# Designing a minibinder against a Pseudoalteromonas globin

The target is a globin from Pseudoalteromonas.

Target sequence: MSITPYQYQLLTQTLASIRPNFHGFCTSWYNQIQHYDLRMQIPTNVGQLIIWEHQIFDFVQNCVMRIPQQSNLLHYLQKQRCTLLFMGTSEKDISVLLFTFTATLKSHLGRHFTTAAKNAWNKALLLIENMLRFELFKKTNIVGLQEFKRAQQQAN

Starting binder: SSLAGRFKSLKEAVDFFQEMLEIEMDGEEDEELEELKEMADDEDVDVKAFLDKAMKFAFDKGIYGVVFALDNFSRELN

The predicted pose of the binder on its target:
């Protein structure tokens, strides 16, 4: 299913709404992921948490802005591959991070995080998850591969 | 947890991080990146100096994933 222009607008509006207190958002998210036994390296001190906040905002913003041209999104994720593997990222880590990100959006924004916005994020995060699993672990399915080929043709 | 044990030598780690920086720069020419490459190509590279310069370069360019990886790697070197 394609992400619609309205859904894309909801994604960018959500990012704009969390940006003024992104430290608060990331602190809440970091606390949520502590409930899980992640394999990947995560911050262990305040200095690392600040670096991680920059990385997270940059990563999410770069992914969202590339959704309209998914070949560009794929290229961006390819550039992140070696760093993510070096940090020990597992398939379970990806699932936990994406699930807790959505939960943190809801708790941080409250009623301002509408059902329409939640649906847009579920689509976006599923797309990103599928592309990450492909890039990091060489997982491919026929439907996913055909979608990437179509996106690459449109980018030409 | 990954770490220093993933490399057979510190030179191999230097080559890995230099490649990461080049991938993130995506073919963009940069004088500081070239200086890092010259350091990395030296068989007797000063690993600490390279890692410090690479981390500063990555931070200045907004390559925060590489900054985080370099910081974690550097902390595990003793």
């Amino acid at each position: 299913m394609s992400i619609t222009p309205y859904q894309y607008q909801l994604l960018t509006q959500t990012l704009a709404s969390i940006r003024p207190n992104f430290h608060g958002f990331c602190t809440s998210w970091y606390n949520q992921i502590q409930h899980y036994d992640l394999r990947m390296q995560i911050p262990t001190n305040v200095g690392q948490l600040i670096i991680w906040e920059h990385q997270i905002f940059d990563f999410v913003q770069n992914c969202v802005m590339r959704i309209p041209q998914q070949s560009n999104l794929l290229h961006y994720l390819q550039k992140q591959r070696c760093t993510l593997l070096f940090m020990g990222t597992s398939e379970k880590d990806i699932s936990v991070l994406l699930f807790t990100f959505t939960a943190t959006l809801k708790s941080h924004l409250g009623r301002h995080f509408t059902t329409a916005a939640k649906n847009a994020w579920n689509k976006a995060l599923l797309l990103i998850e599928n592309m990450l699993r492909f890039e990091l672990f060489k997982k491919t399915n026929i439907v996913g591969l055909q979608e990437f080929k179509r996106a690459q043709q449109q980018a030409n | 947890s990954s770490l220093a044990g993933r490399f057979k030598s510190l030179k191999e780690a230097v080559d890995f991080f230099q490649e990461m920086l080049e991938i993130e720069m995506d073919g963009e020419e940069d004088e500081e990146l070239e200086e890092l490459k010259e350091m990395a190509d030296d068989e007797d590279v000063d690993v600490k100096a390279f890692l410090d310069k690479a981390m500063k370069f990555a931070f200045d360019k907004g390559i925060y994933g590489v900054v985080f990886a370099l910081d974690n790697f550097s902390r595990e070197l003793n």

All structures and binding effects described here are computed predictions, not laboratory measurements.

1. Introduced into the starting binder, N72D is a large predicted setback for binding. N72, on binder helix 4, hydrogen-bonds to target Q48 and rests against target M87. The mutant cannot be placed reliably on the target. Aspartate keeps the size but trades a hydrogen-bond donor for a negative charge, which may suit this site poorly.

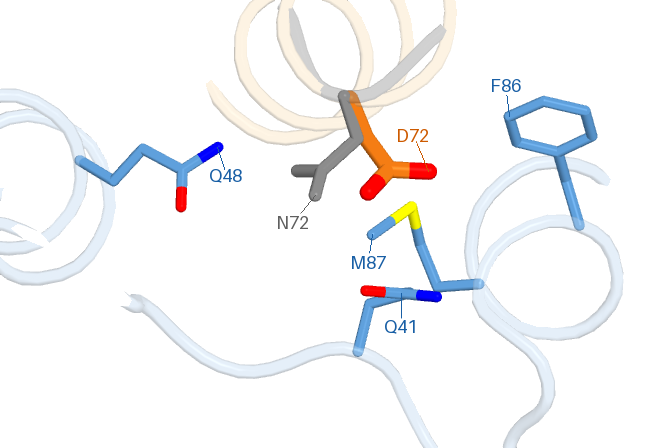
N72D laid onto the parent's pose near target Q41, Q48, F86 and M87, with the old side chain gray, the new one orange and target residues blue. Dashes in these pictures mark polar contacts in a single prediction; the discussion ignores those that don't recur across predictions.

2. Predicted binding under F16V is impaired. F16, on binder helix 1, lies against target F86, whereas valine makes no lasting contact, probably because it is too short. Binder M20 now reaches F86, but binder E24 loses its hydrogen bond to target Q80.

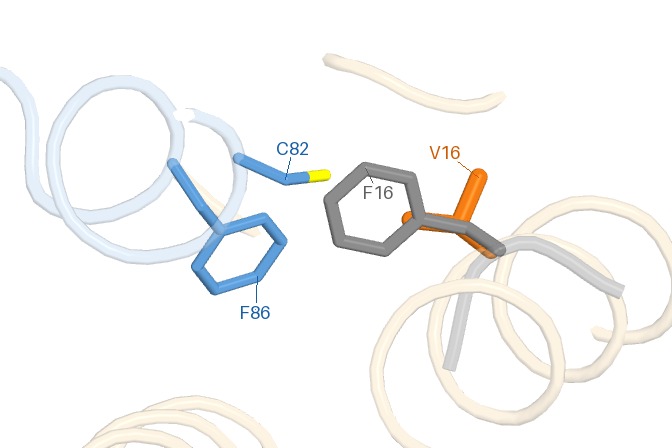
F16V with target C82 and F86.

3. For L10E/E24K, the prediction is weaker binding than the parent's. Both swaps are on binder helix 1, where L10 has no steady target contact and E24 hydrogen-bonds to target Q80. The mutant's pose is uncertain. Charging a hydrophobic position could unsettle the fold, and lysine could be repelled by target K79, but the effects cannot be separated.

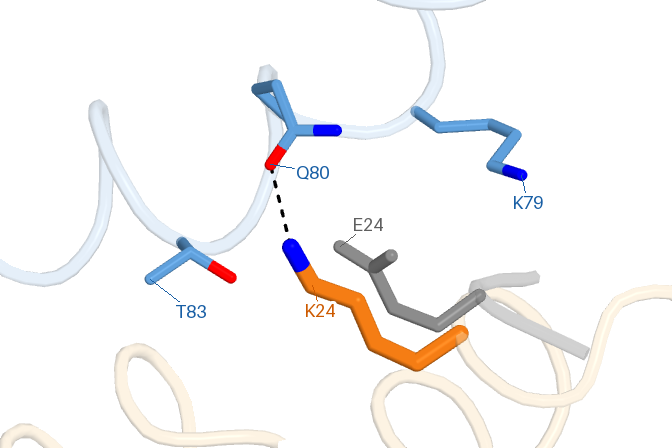
E24K with target K79, Q80 and T83.

4. As a result of D26P, much predicted affinity is lost. Binder loop residue D26 hydrogen-bonds to target H75 and touches target K79. With proline, no dependable pose emerges. The swap removes a carboxylate from beside a basic patch and restricts the backbone, and either could matter.

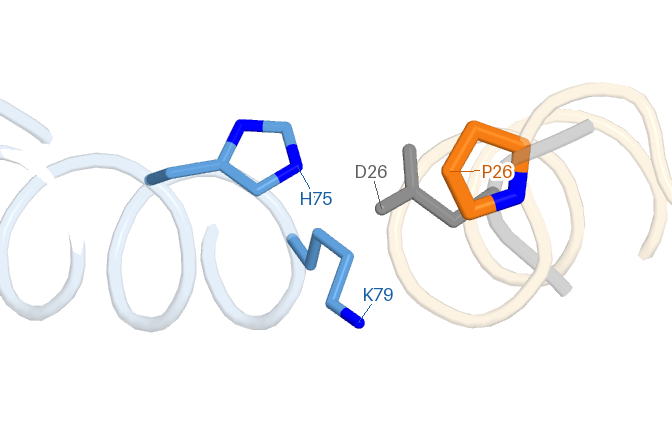
D26P laid onto the parent's pose, with target H75 and K79.

5. Following F7W, modelled binding is reduced. F7, in the binder's N-terminal loop, is one of the residues gathered around target F86. The mutant's placement is doubtful, so it is only an inference that the larger ring crowds this cluster.

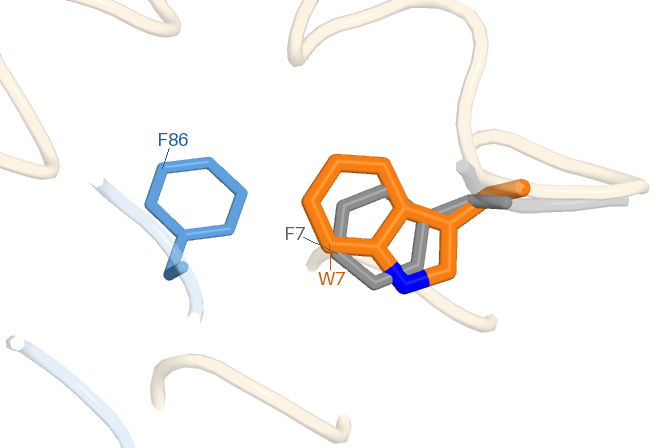
F7W with target F86.

6. The binder with S2M is predicted to underperform the parent by a wide margin. S2 sits in the N-terminal loop without a lasting target contact, and the mutant has no trustworthy pose. The contacts do not explain the loss.

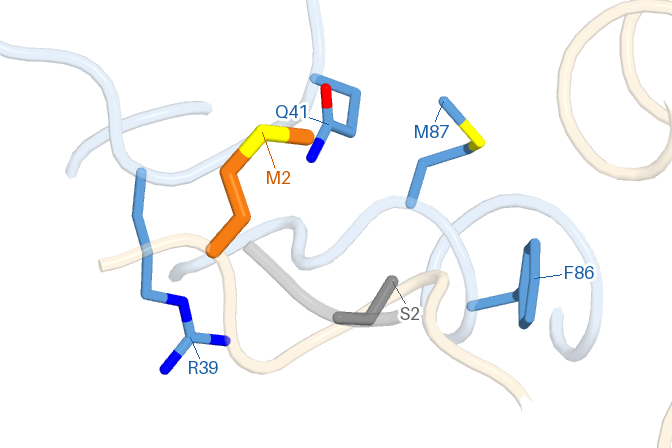
S2M laid onto the parent's pose, with target R39, Q41, F86 and M87.

7. Introduced into the parent, F73W is a major setback for predicted binding. F73 meets target F86 from binder helix 4, and with tryptophan the binding pose becomes uncertain. As at binder position 7, there may be too little room for a bigger ring.

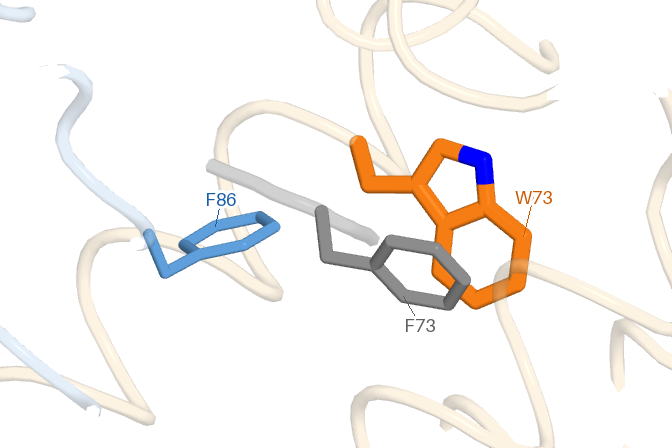
F73W with target F86.

8. Computed binding under E24Q is greatly improved. Glutamine keeps the hydrogen bond to target Q80 and adds one to the backbone of target K79. Its amide can donate to a backbone carbonyl, which glutamate cannot, and this plausibly explains the gain. Binder D26 also forms a salt bridge with K79, and binder M20 shifts from target C82 to T83. This mutant becomes the parent.

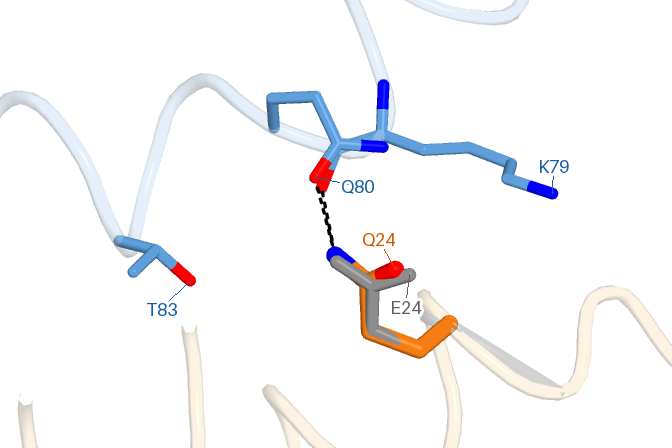
E24Q, with the old binder laid onto the new pose, beside target K79, Q80 and T83.

9. For E12Q, predicted binding is essentially unchanged from the parent. Neither side chain at this position on binder helix 1 holds a target contact, which probably makes the charge dispensable. Binder M20 regains its contact with target C82 without evident benefit, and the swap is not kept.

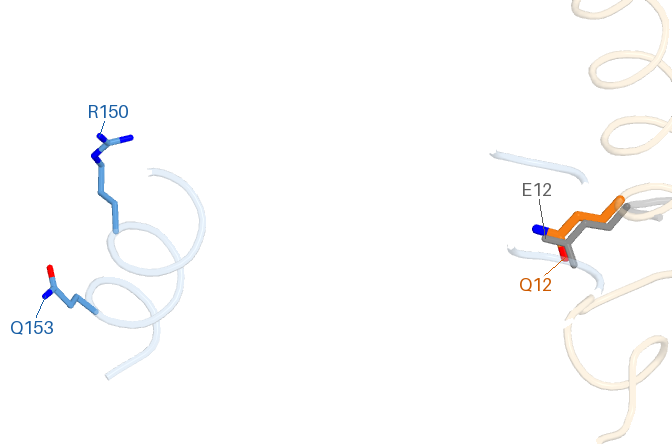
E12Q with target R150 and Q153.

10. As a result of K8E, expected affinity is neither gained nor lost. K8, in the binder's N-terminal loop, only grazes target Q146, and glutamate makes no steady contact. The position seems too peripheral for a charge reversal to matter, and the parent keeps K8.

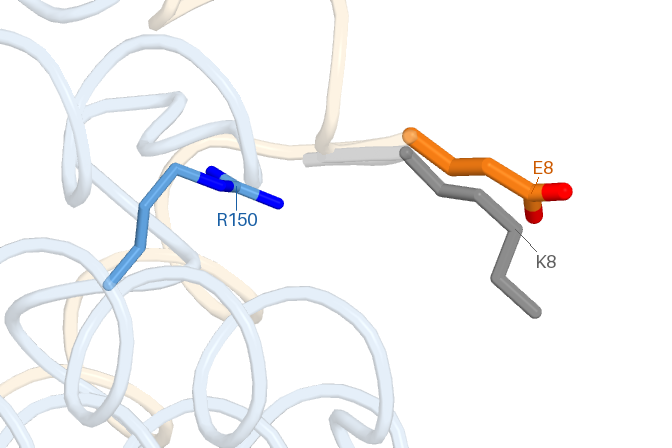
K8E with target R150.

11. Following Y64A, predicted binding is sharply reduced. Y64, on binder helix 4, lies across target H54, Q55 and D58. Alanine still touches H54 and Q55 but no longer reaches D58. Binder F68 also loses target Q48, although binder D71 gains contact with target I51. The broad ring probably covers this surface in a way that a methyl group cannot.

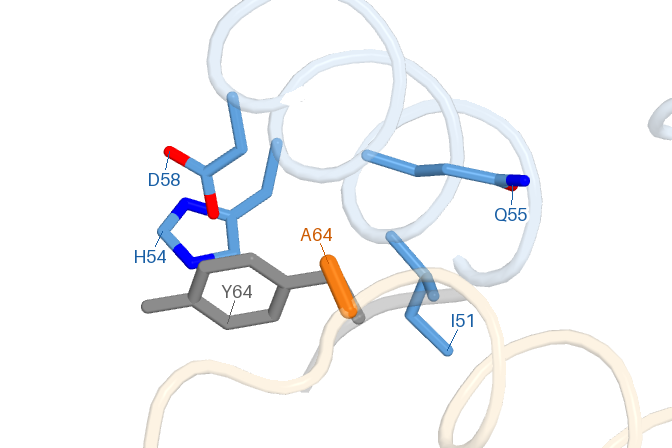
Y64A with target I51, H54, Q55 and D58.

12. The binder with G5S roughly matches the parent in predicted binding. Neither glycine nor serine engages the target from this spot in the N-terminal loop, which appears to tolerate a small side chain. Binder M20 again picks up target C82, and the swap is not carried forward.

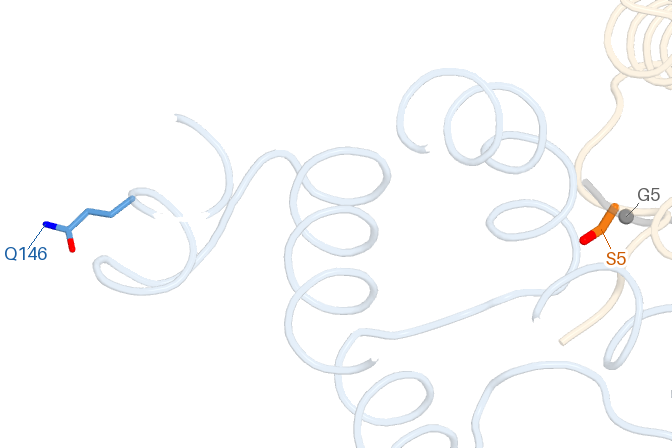
G5S with target Q146.

13. Introduced into the parent, N72K is a predicted improvement for binding. Lysine keeps the hydrogen bond to target Q48 and the contact with target M87. It also lies along target Q41 and Q48 and hydrogen-bonds to the backbone of target I42, while binder F68 gives up its contact with Q41. A long side chain ending in a donor seems to suit this target loop, which also fits the loss with aspartate. The new parent carries E24Q/N72K.

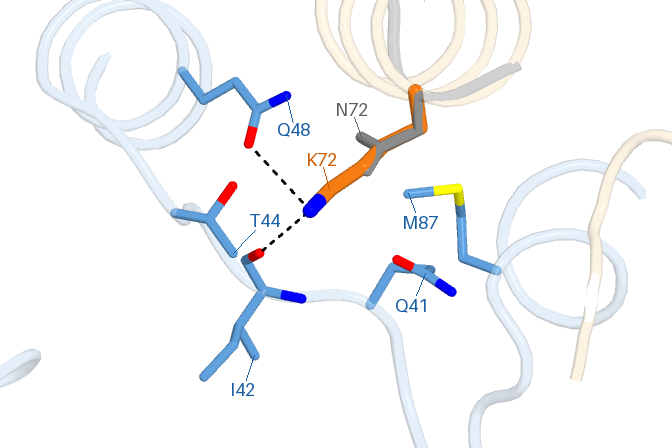
N72K with target Q41, I42, T44, Q48 and M87.

14. Modelled binding under A69Q is severely impaired. A69, on binder helix 4, sits against target F86 and M87, and glutamine retains only F86. Binder F17 also loses F86, binder F68 loses M87, and the salt bridge from binder D26 to target K79 disappears. Such scattered losses suggest that a larger, polar side chain pries apart a closely fitted surface.

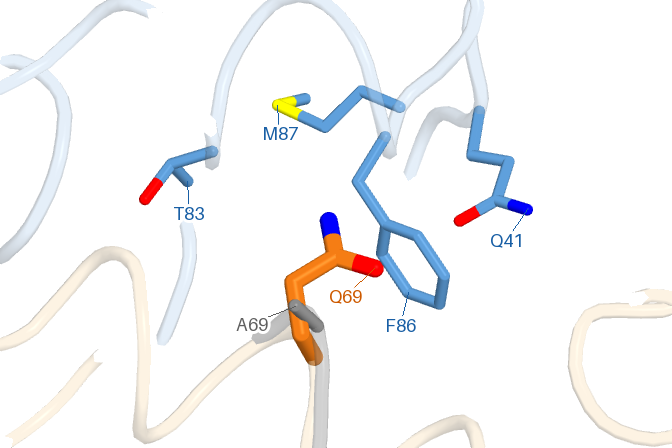
A69Q with target Q41, T83, F86 and M87.

15. For Q24A, the prediction is far weaker binding than the parent's. Alanine has no side-chain group to replace the hydrogen bonds from binder Q24 to target Q80 and the K79 backbone, and the mutant cannot be positioned with confidence. This supports the idea that the amide anchors this part of helix 1.

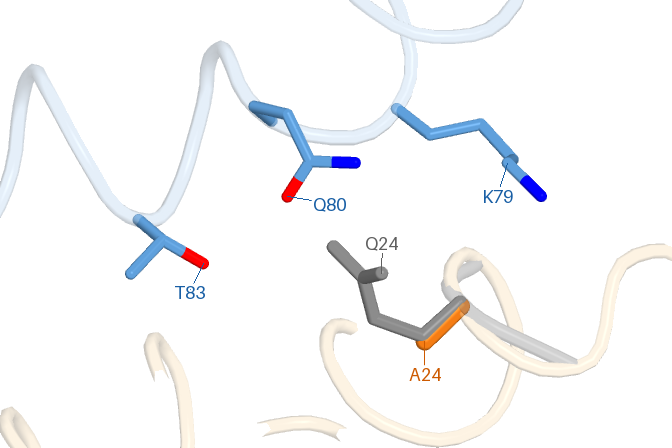
Q24A laid onto the parent's pose, with target K79, Q80 and T83.

16. As a result of K72L, a great deal of predicted affinity is lost. Leucine touches only target Q41, giving up the hydrogen bonds to target Q48 and the I42 backbone along with the M87 contact. Binder R75 moves against Q48, and binder L3 loses Q41. Taken with asparagine, aspartate and lysine, this suggests that the position needs a hydrogen-bond donor and that hydrophobic bulk is no substitute.

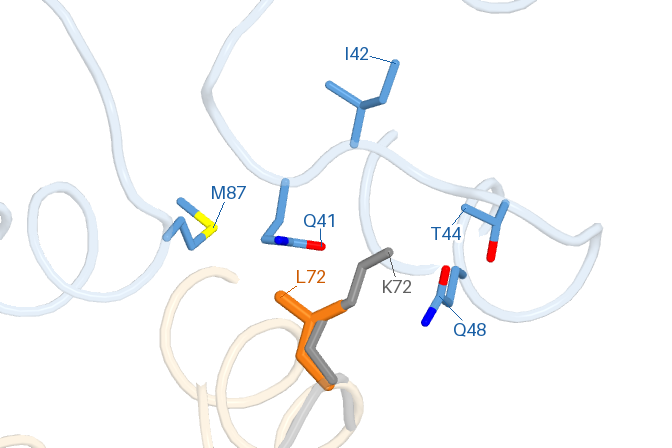
K72L with target Q41, I42, T44, Q48 and M87.

17. Following S1N/Q24T, computed binding is greatly reduced. S1, at the binder's N-terminus, only brushes target Q41, while Q24 bonds to target Q80 and the K79 backbone. The mutant has no reliable pose. Threonine may be too short to make those bonds, in line with the alanine result, but a contribution from S1N cannot be excluded.

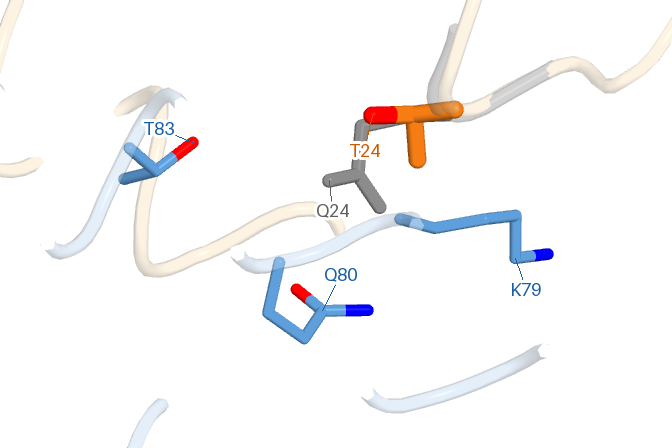
Q24T laid onto the parent's pose, with target K79, Q80 and T83.

18. The binder with D71N is expected to bind about as well as the parent. On binder helix 4, both aspartate and asparagine hydrogen-bond to target Q48 and touch target I51. Shape and hydrogen bonding appear to matter more here than charge. The parent keeps D71.

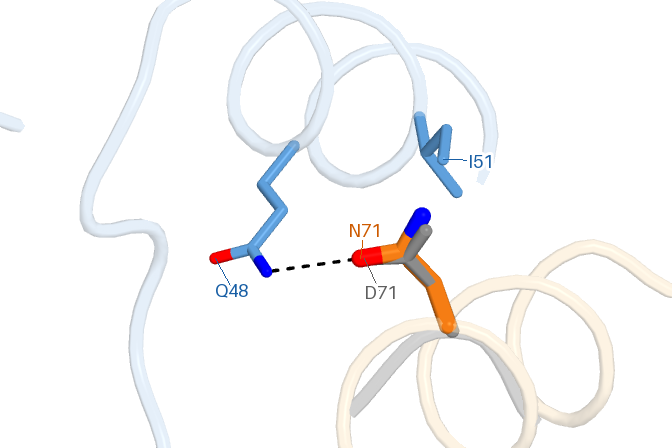
D71N with target Q48 and I51.

19. Introduced together, M20L/I63F are an improvement for predicted binding. On binder helix 1, M20 touches target C82 and T83, whereas leucine touches only C82. Binder loop position 63 has no steady target contact with either side chain. The contacts do not account for the gain; better packing within the binder is possible, but neither swap can be credited alone. Both are kept.

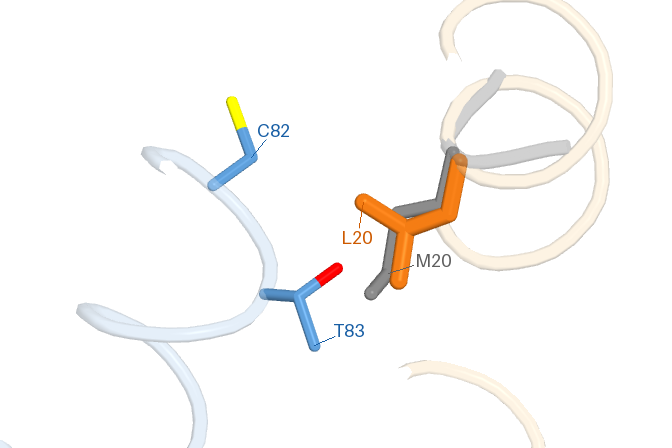
M20L with target C82 and T83.

The best design overall carries M20L/E24Q/I63F/N72K. It is predicted to bind far better than the starting binder, and its interface is modelled with confidence.

Final binder: SSLAGRFKSLKEAVDFFQELLEIQMDGEEDEELEELKEMADDEDVDVKAFLDKAMKFAFDKGFYGVVFALDKFSRELN

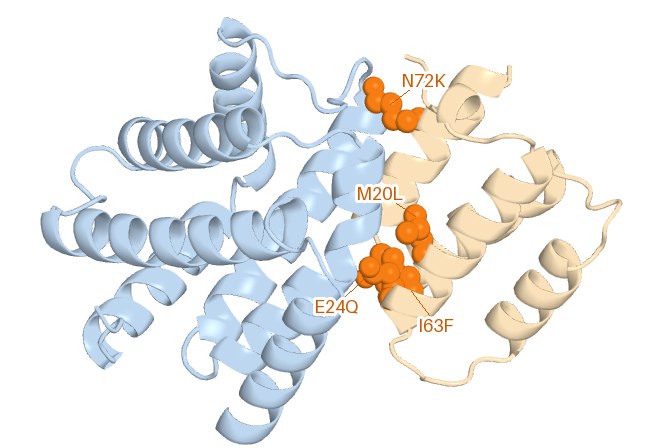
The whole final complex, with the target pale blue, the binder pale orange and the side chains that differ from the start as orange spheres.

The predictions favor a close hydrophobic fit around target F86, supplied by binder L3, F7, F16, F17, A69 and F73, with R6 bonding to the F86 backbone. Size appears to matter in both directions: phenylalanine is preferred to tryptophan at 7 and 73 and to valine at 16, and alanine to glutamine at 69. On binder helix 4, the large ring of Y64 is favored against target H54 and Q55. Binder F68 sits among target I42, P43, Q48, I51, W52 and M87, though it is never swapped.

Around this core, the predictions favor long hydrogen-bond donors that reach the target's backbone: glutamine at binder 24 for target K79 and Q80, and lysine at binder 72 for target Q41, I42 and Q48. Aspartate suits binder 26, beside target H75 and K79, and either aspartate or asparagine serves at binder 71. Leucine at 20 and phenylalanine at 63 are supported only as a pair.

The predictions argue against a short side chain at binder 24, aspartate or leucine at 72, proline at 26 and, for unclear reasons, methionine at 2. Binder positions 5, 8 and 12 accept the swaps tried with little change in predicted binding.